# Mutational analysis of a nanobody directed at a Flavobacteriaceae transposase

A single glutamate stood out among the lysines and hydrophobic side chains of a mostly helical site on the target, a PD-(D/E)XK nuclease family transposase from Flavobacteriaceae. The sequence used may represent one domain of that protein, and the binder was a nanobody (VHH).

Target sequence: MTYSMLEYSKMVLKKVSFDLKLFCKELEKAISRLMPEEIEELKDWLYQFITDKPELKQSLIYIKA

Starting nanobody: QVQLQESGGGLVQPGGSLTLSCAASGYGYTSLLMGWFRQAPGKENEGVAAILVVIDLPTYADSVKGRFTISRDNAKDTVYLRMNSLKPEDTAIYYCASIAKDLRTDEVHLYWGQGTQVTVSS

Predicted complex (target, then binder):
């Protein structure tokens, strides 16, 4: 596979977006392996992704307990 | 373990302002997300604002966008919610929440504060 680490990170974050705890953990991992310019692009992508996915607030409700 | 202490709630008139704060404390953890949620009587728990700590990215519910601002003091592991142009609909118990990683075990846990009452009434 010949995709960038940035594109891989986006794919992982999409797959785990249903689980807020796992999402946060995978985001930390992604930041640790990306170049500064890739982190800025990831941040822009995340802003839009989160804006379109209110799952962050709903996931806290479902993760409770 | 992470402990969350909220403050800043109270009674305010419509159009008024309040600032809530939430101090996280404990040992051997790193914060991944901190945020505010609220529950009004007879309603479901609603996310208000959150910040993804590792990239300093705030997000807001549509109902508060433009009126509320979340910010964080990295040195104190404290998050703030500045609430302007308050409406009676904002009346609720506001809870601080944190997702934090245990540095020893690498496990991620969700923590809630005790809640602080915000009442917007004439």
């Amino acid at each position: 596979m010949t995709y960038s680490m940035l594109e891989y990170s986006k794919m992982v974050l999409k797959k785990v977006s249903f689980d807020l705890k796992l999402f946060c953990k995978e985001l930390e991992k992604a930041i640790s392996r990306l170049m500064p310019e890739e982190i800025e692009e990831l941040k822009d992508w995340l802003y839009q992704f989160i804006t379109d996915k209110p799952e962050l607030k709903q996931s806290l409700i479902y993760i409770k307990a | 373990q992470v402990q969350l202490q909220e403050s800043g709630g109270g009674l305010v008139q419509p159009g008024g302002s309040l600032t809530l704060s939430c101090a996280a404390s404990g040992y051997g953890y790193t914060s991944l997300l901190m945020g505010w949620f609220r529950q009004a009587p007879g309603k479901e728990n609603e996310g208000v604002a959150a910040i993804l700590v590792v990239i300093d990215l705030p997000t807001y519910a549509d109902s508060v966008k433009g009126r509320f601002t979340i910010s964080r003091d990295n040195a104190k592991d404290t998050v703030y919610l500045r609430m302007n142009s308050l409406k009676p609909e904002d009346t609720a118990i506001y809870y601080c929440a944190s997702i934090a990683k245990d540095l020893r075990t690498d496990e991620v846990h969700l923590y809630w504060g005790q809640g602080t009452q915000v009442t917007v009434s004439s």

Every structure and effect on binding described here was a prediction, presumably a reasonable one, and none was measured. Residues were numbered sequentially along each chain, without an antibody scheme. All mutations were in the nanobody, and each variant was made from and compared with the working design, the best sequence up to that point.

## Leu52→Tyr and Ile55→Thr

The variant carrying Leu52→Tyr and Ile55→Thr greatly underperformed the starting design in silico. Both CDR2 residues had rested against target Leu27, and Ile55 had also reached target Ile31, Lys43 and Leu46. No reliable complex was predicted, perhaps because two new hydroxyl groups suited this greasy patch poorly.

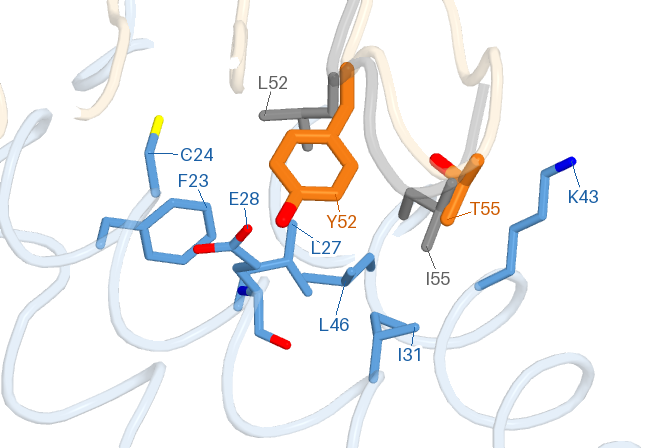
Leu52→Tyr and Ile55→Thr are overlaid on the earlier pose near target Leu27, Ile31 and Leu46, with old side chains gray, new ones orange and target residues blue. Throughout, dashed lines are the polar contacts of just the one model drawn; the text follows the consensus of the predictions, so the two can differ.

## Val54→Phe, Ile55→Trp and Val108→Trp

Together, Val54→Phe, Ile55→Trp and Val108→Trp underperformed by a wide margin. Val54 had shared target Leu27 and Ile31 with Ile55, while Val108 in CDR3 had lain against target Lys21 and Lys25. The nanobody could no longer be placed confidently, suggesting too little room for three aromatic rings.

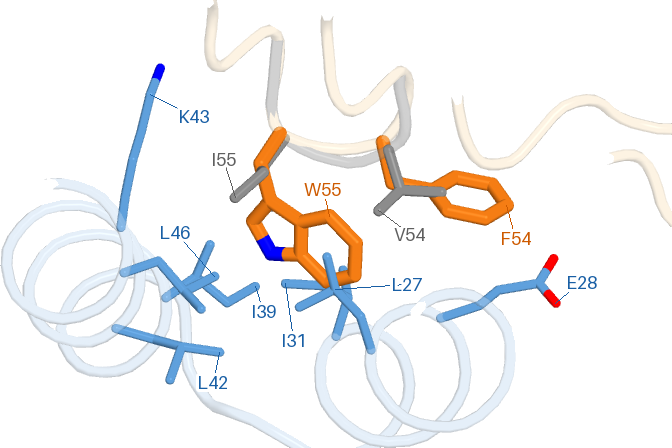
Ile55→Trp and Val54→Phe are superimposed on the earlier pose beside target Leu27, Ile31 and Lys43.

## Leu32→Arg and Ile55→Pro

Pairing Leu32→Arg with Ile55→Pro gave a variant that underperformed severely in silico. Leu32 in CDR1 had covered target Cys24 and Glu28. Arginine might have paired with that glutamate, but no dependable pose emerged. Proline may have distorted CDR2 while removing the reach of isoleucine.

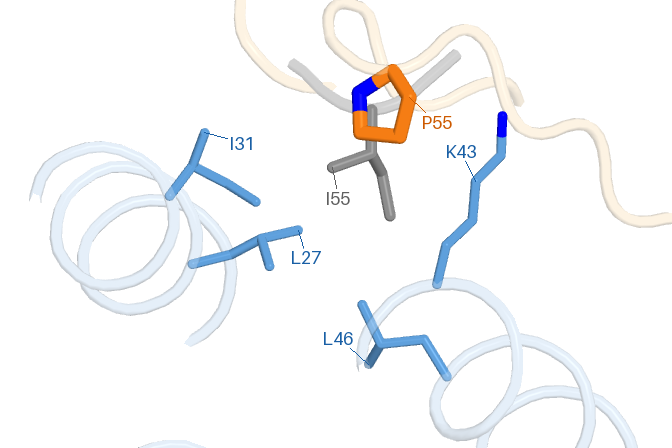
Ile55→Pro is laid onto the earlier pose near target Leu27, Ile31, Lys43 and Leu46.

## Leu32→Gly, Leu52→Val and Ile55→Thr

With Leu32→Gly, Leu52→Val and Ile55→Thr, the nanobody greatly underperformed the starting design. All three mutations shortened side chains that had met the target helix bearing Cys24, Leu27 and Glu28. The resulting pose was uncertain, plausibly because too much nonpolar surface had gone.

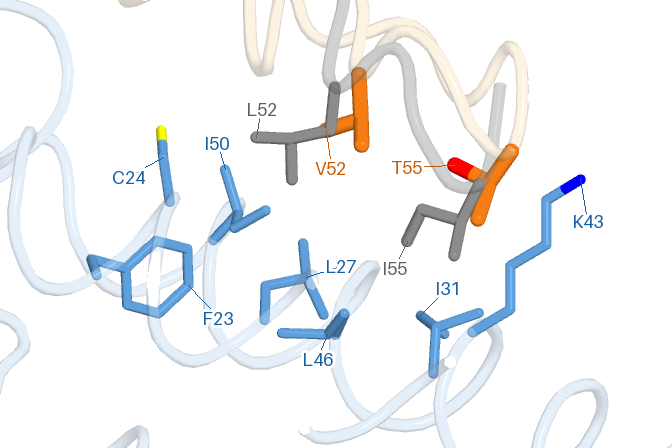
Ile55→Thr and Leu52→Val are overlaid on the earlier pose beside target Leu27, Ile31 and Leu46.

## Thr30→Ile, His109→Tyr and Leu110→Thr

The variant carrying Thr30→Ile, His109→Tyr and Leu110→Thr greatly outperformed the starting design in silico and became the working design. In CDR1, Ile30 packed against target Glu28, which threonine had only grazed. In CDR3, Tyr109 brushed target Lys21, where histidine had made no steady contact, and position 110 exchanged target Ile63 for Ala65.

Elsewhere, nanobody Leu33 gained target Leu20 and Leu60, and nanobody Asn45 gained target Tyr62. The smaller residue at 110 may have let the target's C-terminal segment settle closer, although no single mutation could be credited.

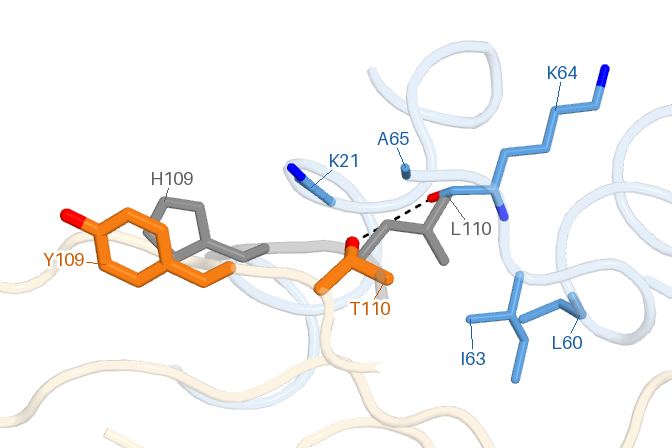
Leu110→Thr and His109→Tyr are shown with target Lys21, Ile63 and Ala65.

## Leu32→Asp, Leu33→Val and Ser98→Ala

Against the new working design, Leu32→Asp, Leu33→Val and Ser98→Ala underperformed heavily. Asp32 still met target Cys24 and Glu28, but probably repelled the glutamate. In CDR1, Val33 kept target Leu20 and Leu60 while losing Cys24 and Ile63, and Ala98 in CDR3 lost a marginal contact with Ile63. New packing of nanobody Phe37 on target Ile61 and Ile63 evidently did not compensate.

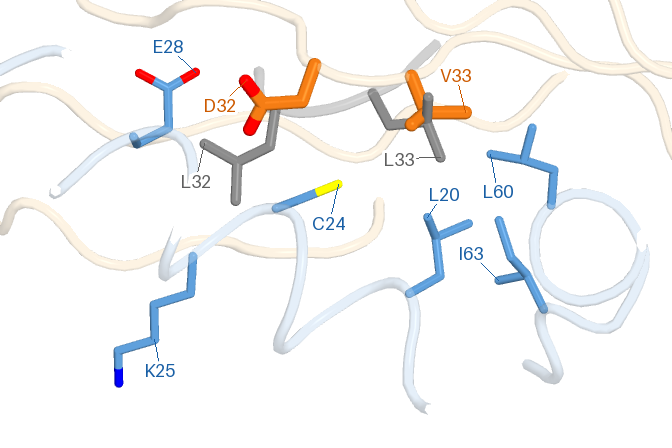
Leu33→Val and Leu32→Asp appear beside target Leu20, Cys24, Glu28 and Leu60.

## Leu33→Asp and Thr59→Pro

Introducing Leu33→Asp and Thr59→Pro caused the nanobody to underperform greatly in silico. Leu33 had sat among target Leu20, Cys24, Leu60 and Ile63, and Thr59 in CDR2 against target Lys57 and Ile61. No trustworthy pose remained. Burying a carboxylate in that hydrophobic cluster would be costly, and proline may also have strained the backbone.

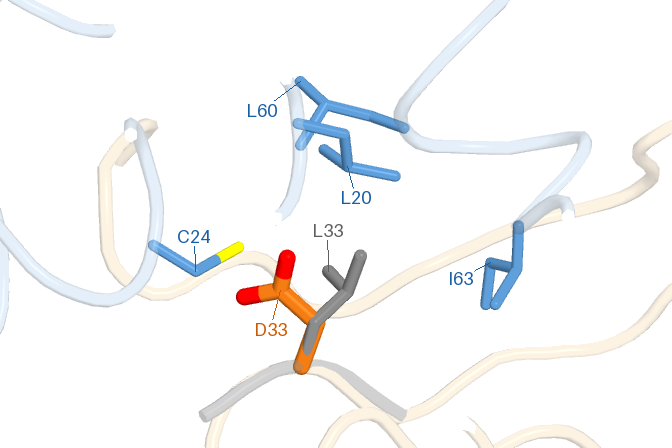
Leu33→Asp is superimposed on the earlier pose among target Leu20, Cys24, Leu60 and Ile63.

## Ala50→Asn, Leu52→Glu and Ile55→Trp

The combination of Ala50→Asn, Leu52→Glu and Ile55→Trp underperformed by a large margin. These CDR2 positions had faced largely nonpolar surface: Ala50 at target Ile61, Leu52 at Leu27 and Leu60, and Ile55 in a pocket that now included Ile39 and Leu42. Added polarity, charge or bulk could each have explained why no confident complex was obtained.

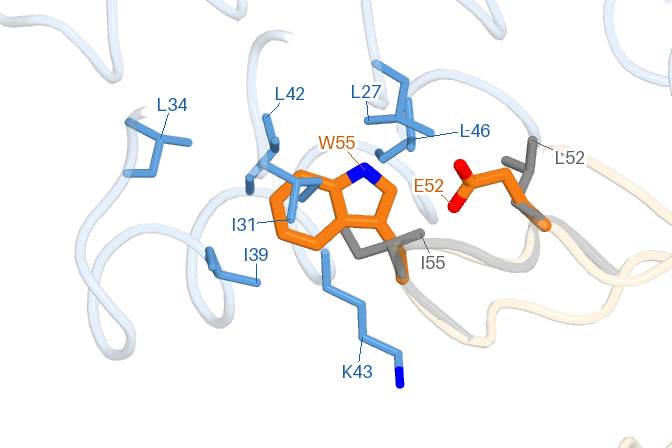
Ile55→Trp and Leu52→Glu are laid onto the earlier pose near target Leu27, Ile31, Ile39 and Leu42.

## Leu57→Phe, Ala97→Phe and Asp106→Glu

A variant with Leu57→Phe, Ala97→Phe and Asp106→Glu underperformed the working design in silico. Phe57 in CDR2 kept target Tyr47 and reached Ile50, but left Lys43 and Leu46. In CDR3, Phe97 added target Ile61 to its contact with Ile63, while nanobody Leu33 lost Ile63. Glu106 retained the backbone hydrogen bond to target Lys25 without the salt bridge, so side-chain length may have mattered as well as charge.

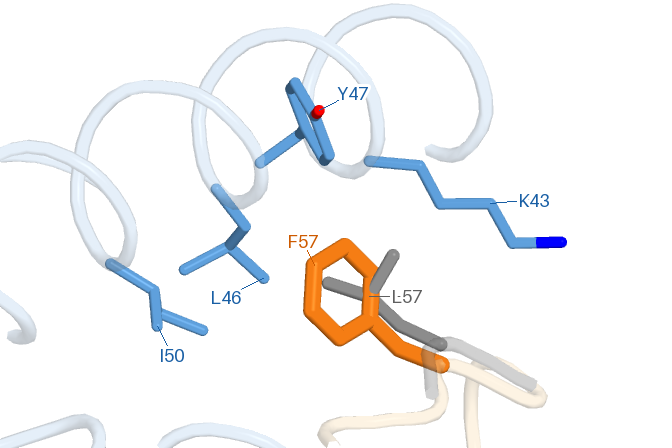
Leu57→Phe is shown against target Lys43, Leu46, Tyr47 and Ile50.

## Leu32→Thr, Ala50→Val and Asp56→Gln

Taken together, Leu32→Thr, Ala50→Val and Asp56→Gln underperformed severely. Thr32 added a hydrogen bond to target Glu28, and Val50 reached target Leu60 as well as Ile61. However, position 56 in CDR2 lost its backbone hydrogen bond to target Lys43, nanobody Ile30 left Glu28, and nanobody Leu33 left Leu60 and Ile63. These losses apparently outweighed the gains.

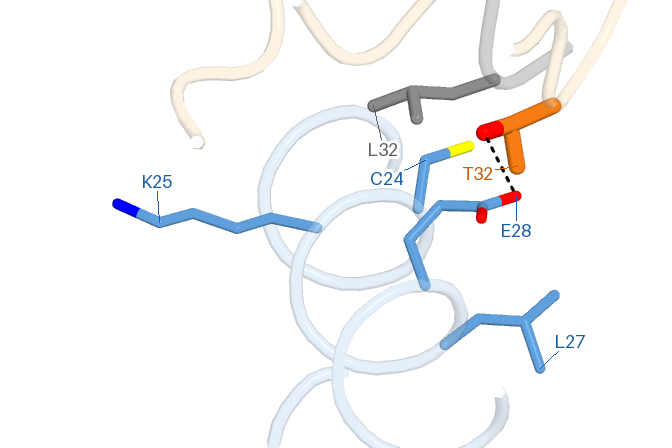
Leu32→Thr appears beside target Cys24, Lys25, Leu27 and Glu28.

## Ser31→Asn and Asp56→Gly

Pairing Ser31→Asn with Asp56→Gly gave a variant that outperformed the working design in silico, and both mutations were carried forward. The contacts did not explain this: position 31 in CDR1 had no steady partner before or after, and Gly56 kept the backbone hydrogen bond to target Lys43. Glycine may have eased the loop's conformation, but it was not tested alone.

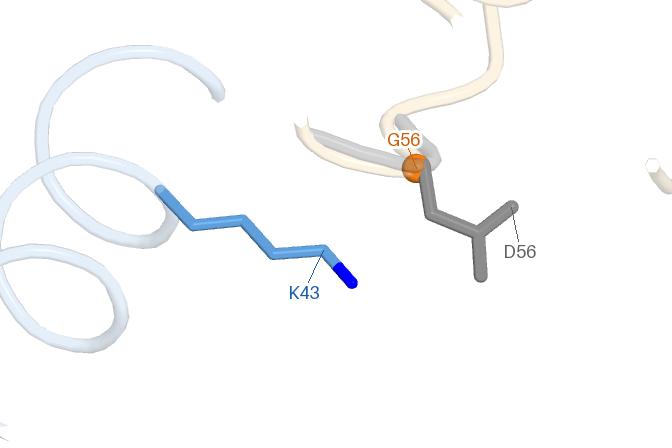
Asp56→Gly is shown next to target Lys43.

## Leu32→Tyr and Leu33→Val

Relative to the updated working design, Leu32→Tyr and Leu33→Val greatly underperformed. Tyr32 gained target Lys25 and a hydrogen bond to Glu28, but Val33 kept only Leu60 from its hydrophobic cluster. CDR2 also lost packing, including that of Ile55 on target Leu27, which suggested a poorer fit beyond the mutated loop.

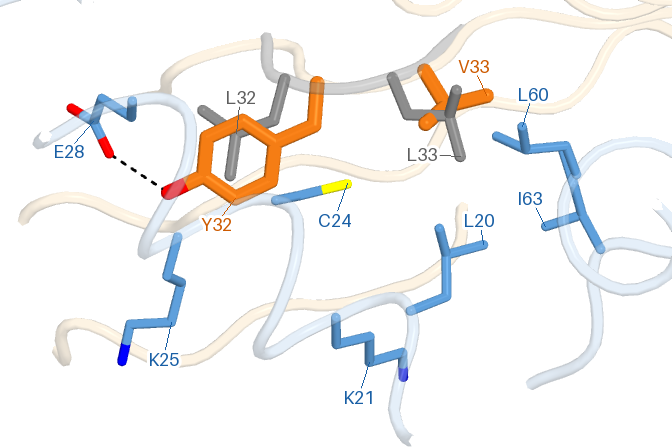
Leu32→Tyr and Leu33→Val are drawn with target Cys24, Lys25, Glu28 and Leu60.

## Leu33→Phe and Ile55→Met

With Leu33→Phe and Ile55→Met, the nanobody underperformed heavily in silico. Phe33 kept all of leucine's partners and Met55 lost only target Ile39, so local contacts explained little. Nearby, nanobody Leu52 lost target Leu60, while Gly56 and Leu57 lost their contacts with target Lys43. The altered shapes may have displaced CDR2 despite remaining hydrophobic.

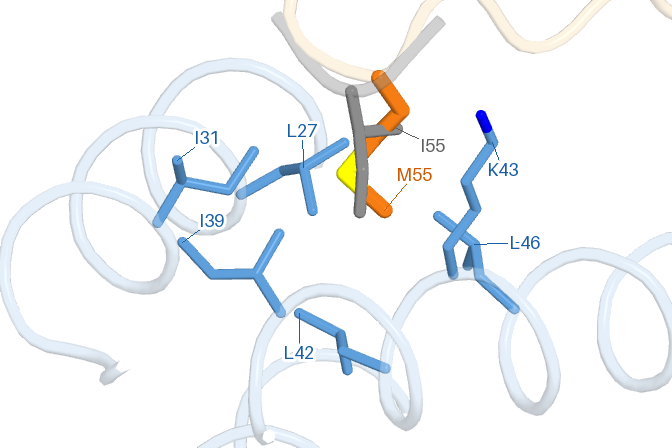
Ile55→Met is shown among target Leu27, Ile31, Ile39, Leu42, Lys43 and Leu46.

## Leu32→Asp, Leu33→Lys and Gly35→Ala

The CDR1 mutations Leu32→Asp, Leu33→Lys and Gly35→Ala together underperformed by a wide margin, and no reliable pose was found. In the earlier geometry, Asp32 would have faced the like charge of target Glu28, and Lys33 the nonpolar Leu20 and Leu60. Alanine added a methyl group where Gly35 had just brushed target Ile63.

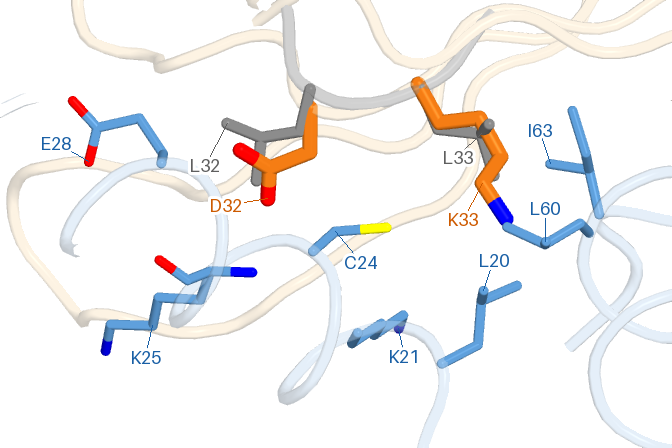
Leu33→Lys and Leu32→Asp are overlaid on the earlier pose near target Leu20, Glu28 and Leu60.

## Leu32→Val, Asp106→Tyr and Val108→Gly

Combining Leu32→Val, Asp106→Tyr and Val108→Gly produced a variant that greatly underperformed in silico. It lacked the carboxylate that had paired with target Lys25 and the side chain that had lain along Lys21 and Lys25, and offered less bulk to Cys24 and Glu28. Any of these changes could have contributed to its uncertain placement.

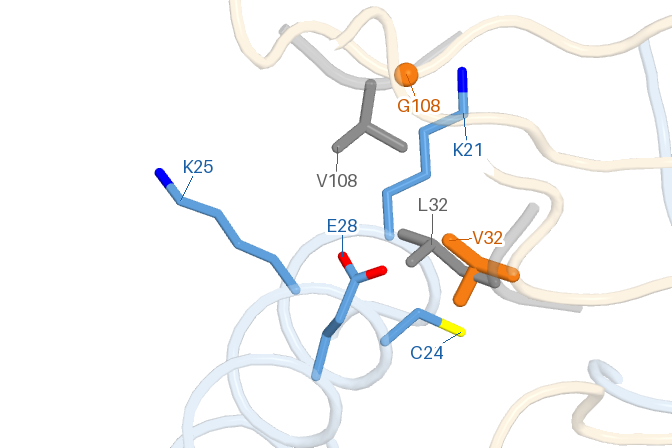
Leu32→Val and Val108→Gly are drawn with target Lys21, Cys24, Lys25 and Glu28.

## Ala50→Met, Gly56→Gln and Ala97→Leu

The variant bearing Ala50→Met, Gly56→Gln and Ala97→Leu severely underperformed the working design. Both alanines had packed against target Ile63, whereas Met50 met Leu60 instead and Leu97 only grazed Ile63. Gln56 lost the backbone hydrogen bond to target Lys43, and nanobody Leu33 lost target Leu60 and Ile63. The larger side chains may have pushed the target's C-terminal segment away.

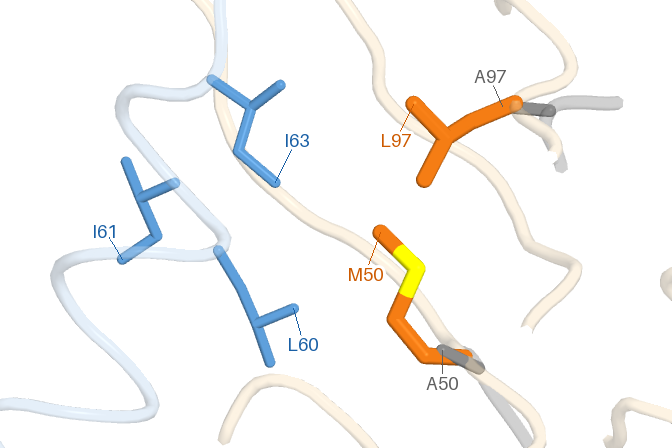
Ala50→Met and Ala97→Leu appear beside target Leu60, Ile61 and Ile63.

## The resulting design and the preferences of the site

The best design overall carried Thr30→Ile, Ser31→Asn, Asp56→Gly, His109→Tyr and Leu110→Thr. It greatly outperformed the starting nanobody in silico, and its interface was predicted with confidence.

Final nanobody: QVQLQESGGGLVQPGGSLTLSCAASGYGYINLLMGWFRQAPGKENEGVAAILVVIGLPTYADSVKGRFTISRDNAKDTVYLRMNSLKPEDTAIYYCASIAKDLRTDEVYTYWGQGTQVTVSS

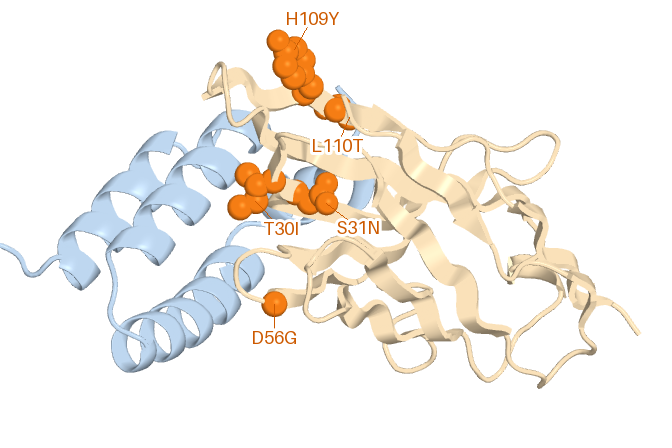
The final complex is shown with the target pale blue, the nanobody pale orange and side chains that differ from the start as orange spheres.

The predictions favored a closely fitted aliphatic core, although mutations always came in groups and preferences at single positions remained inferences. Nanobody Leu33 sat among target Leu20, Cys24, Leu60 and Ile63, while nanobody Leu52, Val54, Ile55 and Leu57 covered the patch around target Leu27, Ile31 and Leu46. Target Glu28 was met by nonpolar packing from Ile30 and Leu32 and by a salt bridge from Lys101. Nanobody Asp106 and framework Asp62 paired with target Lys25 and Lys57, respectively, and Val108 lay along target Lys21 and Lys25.

Around this core, the predictions favored small nanobody residues: alanine at 50 and 97, glycine at 56 and threonine at 110. They disfavored variants that put charge at 32, 33 or 52, enlarged 50 or 97, or removed the salt bridge at 106. Every variant that replaced Leu32, Leu33 or Ile55 underperformed greatly, even when the replacement was hydrophobic or added a hydrogen bond.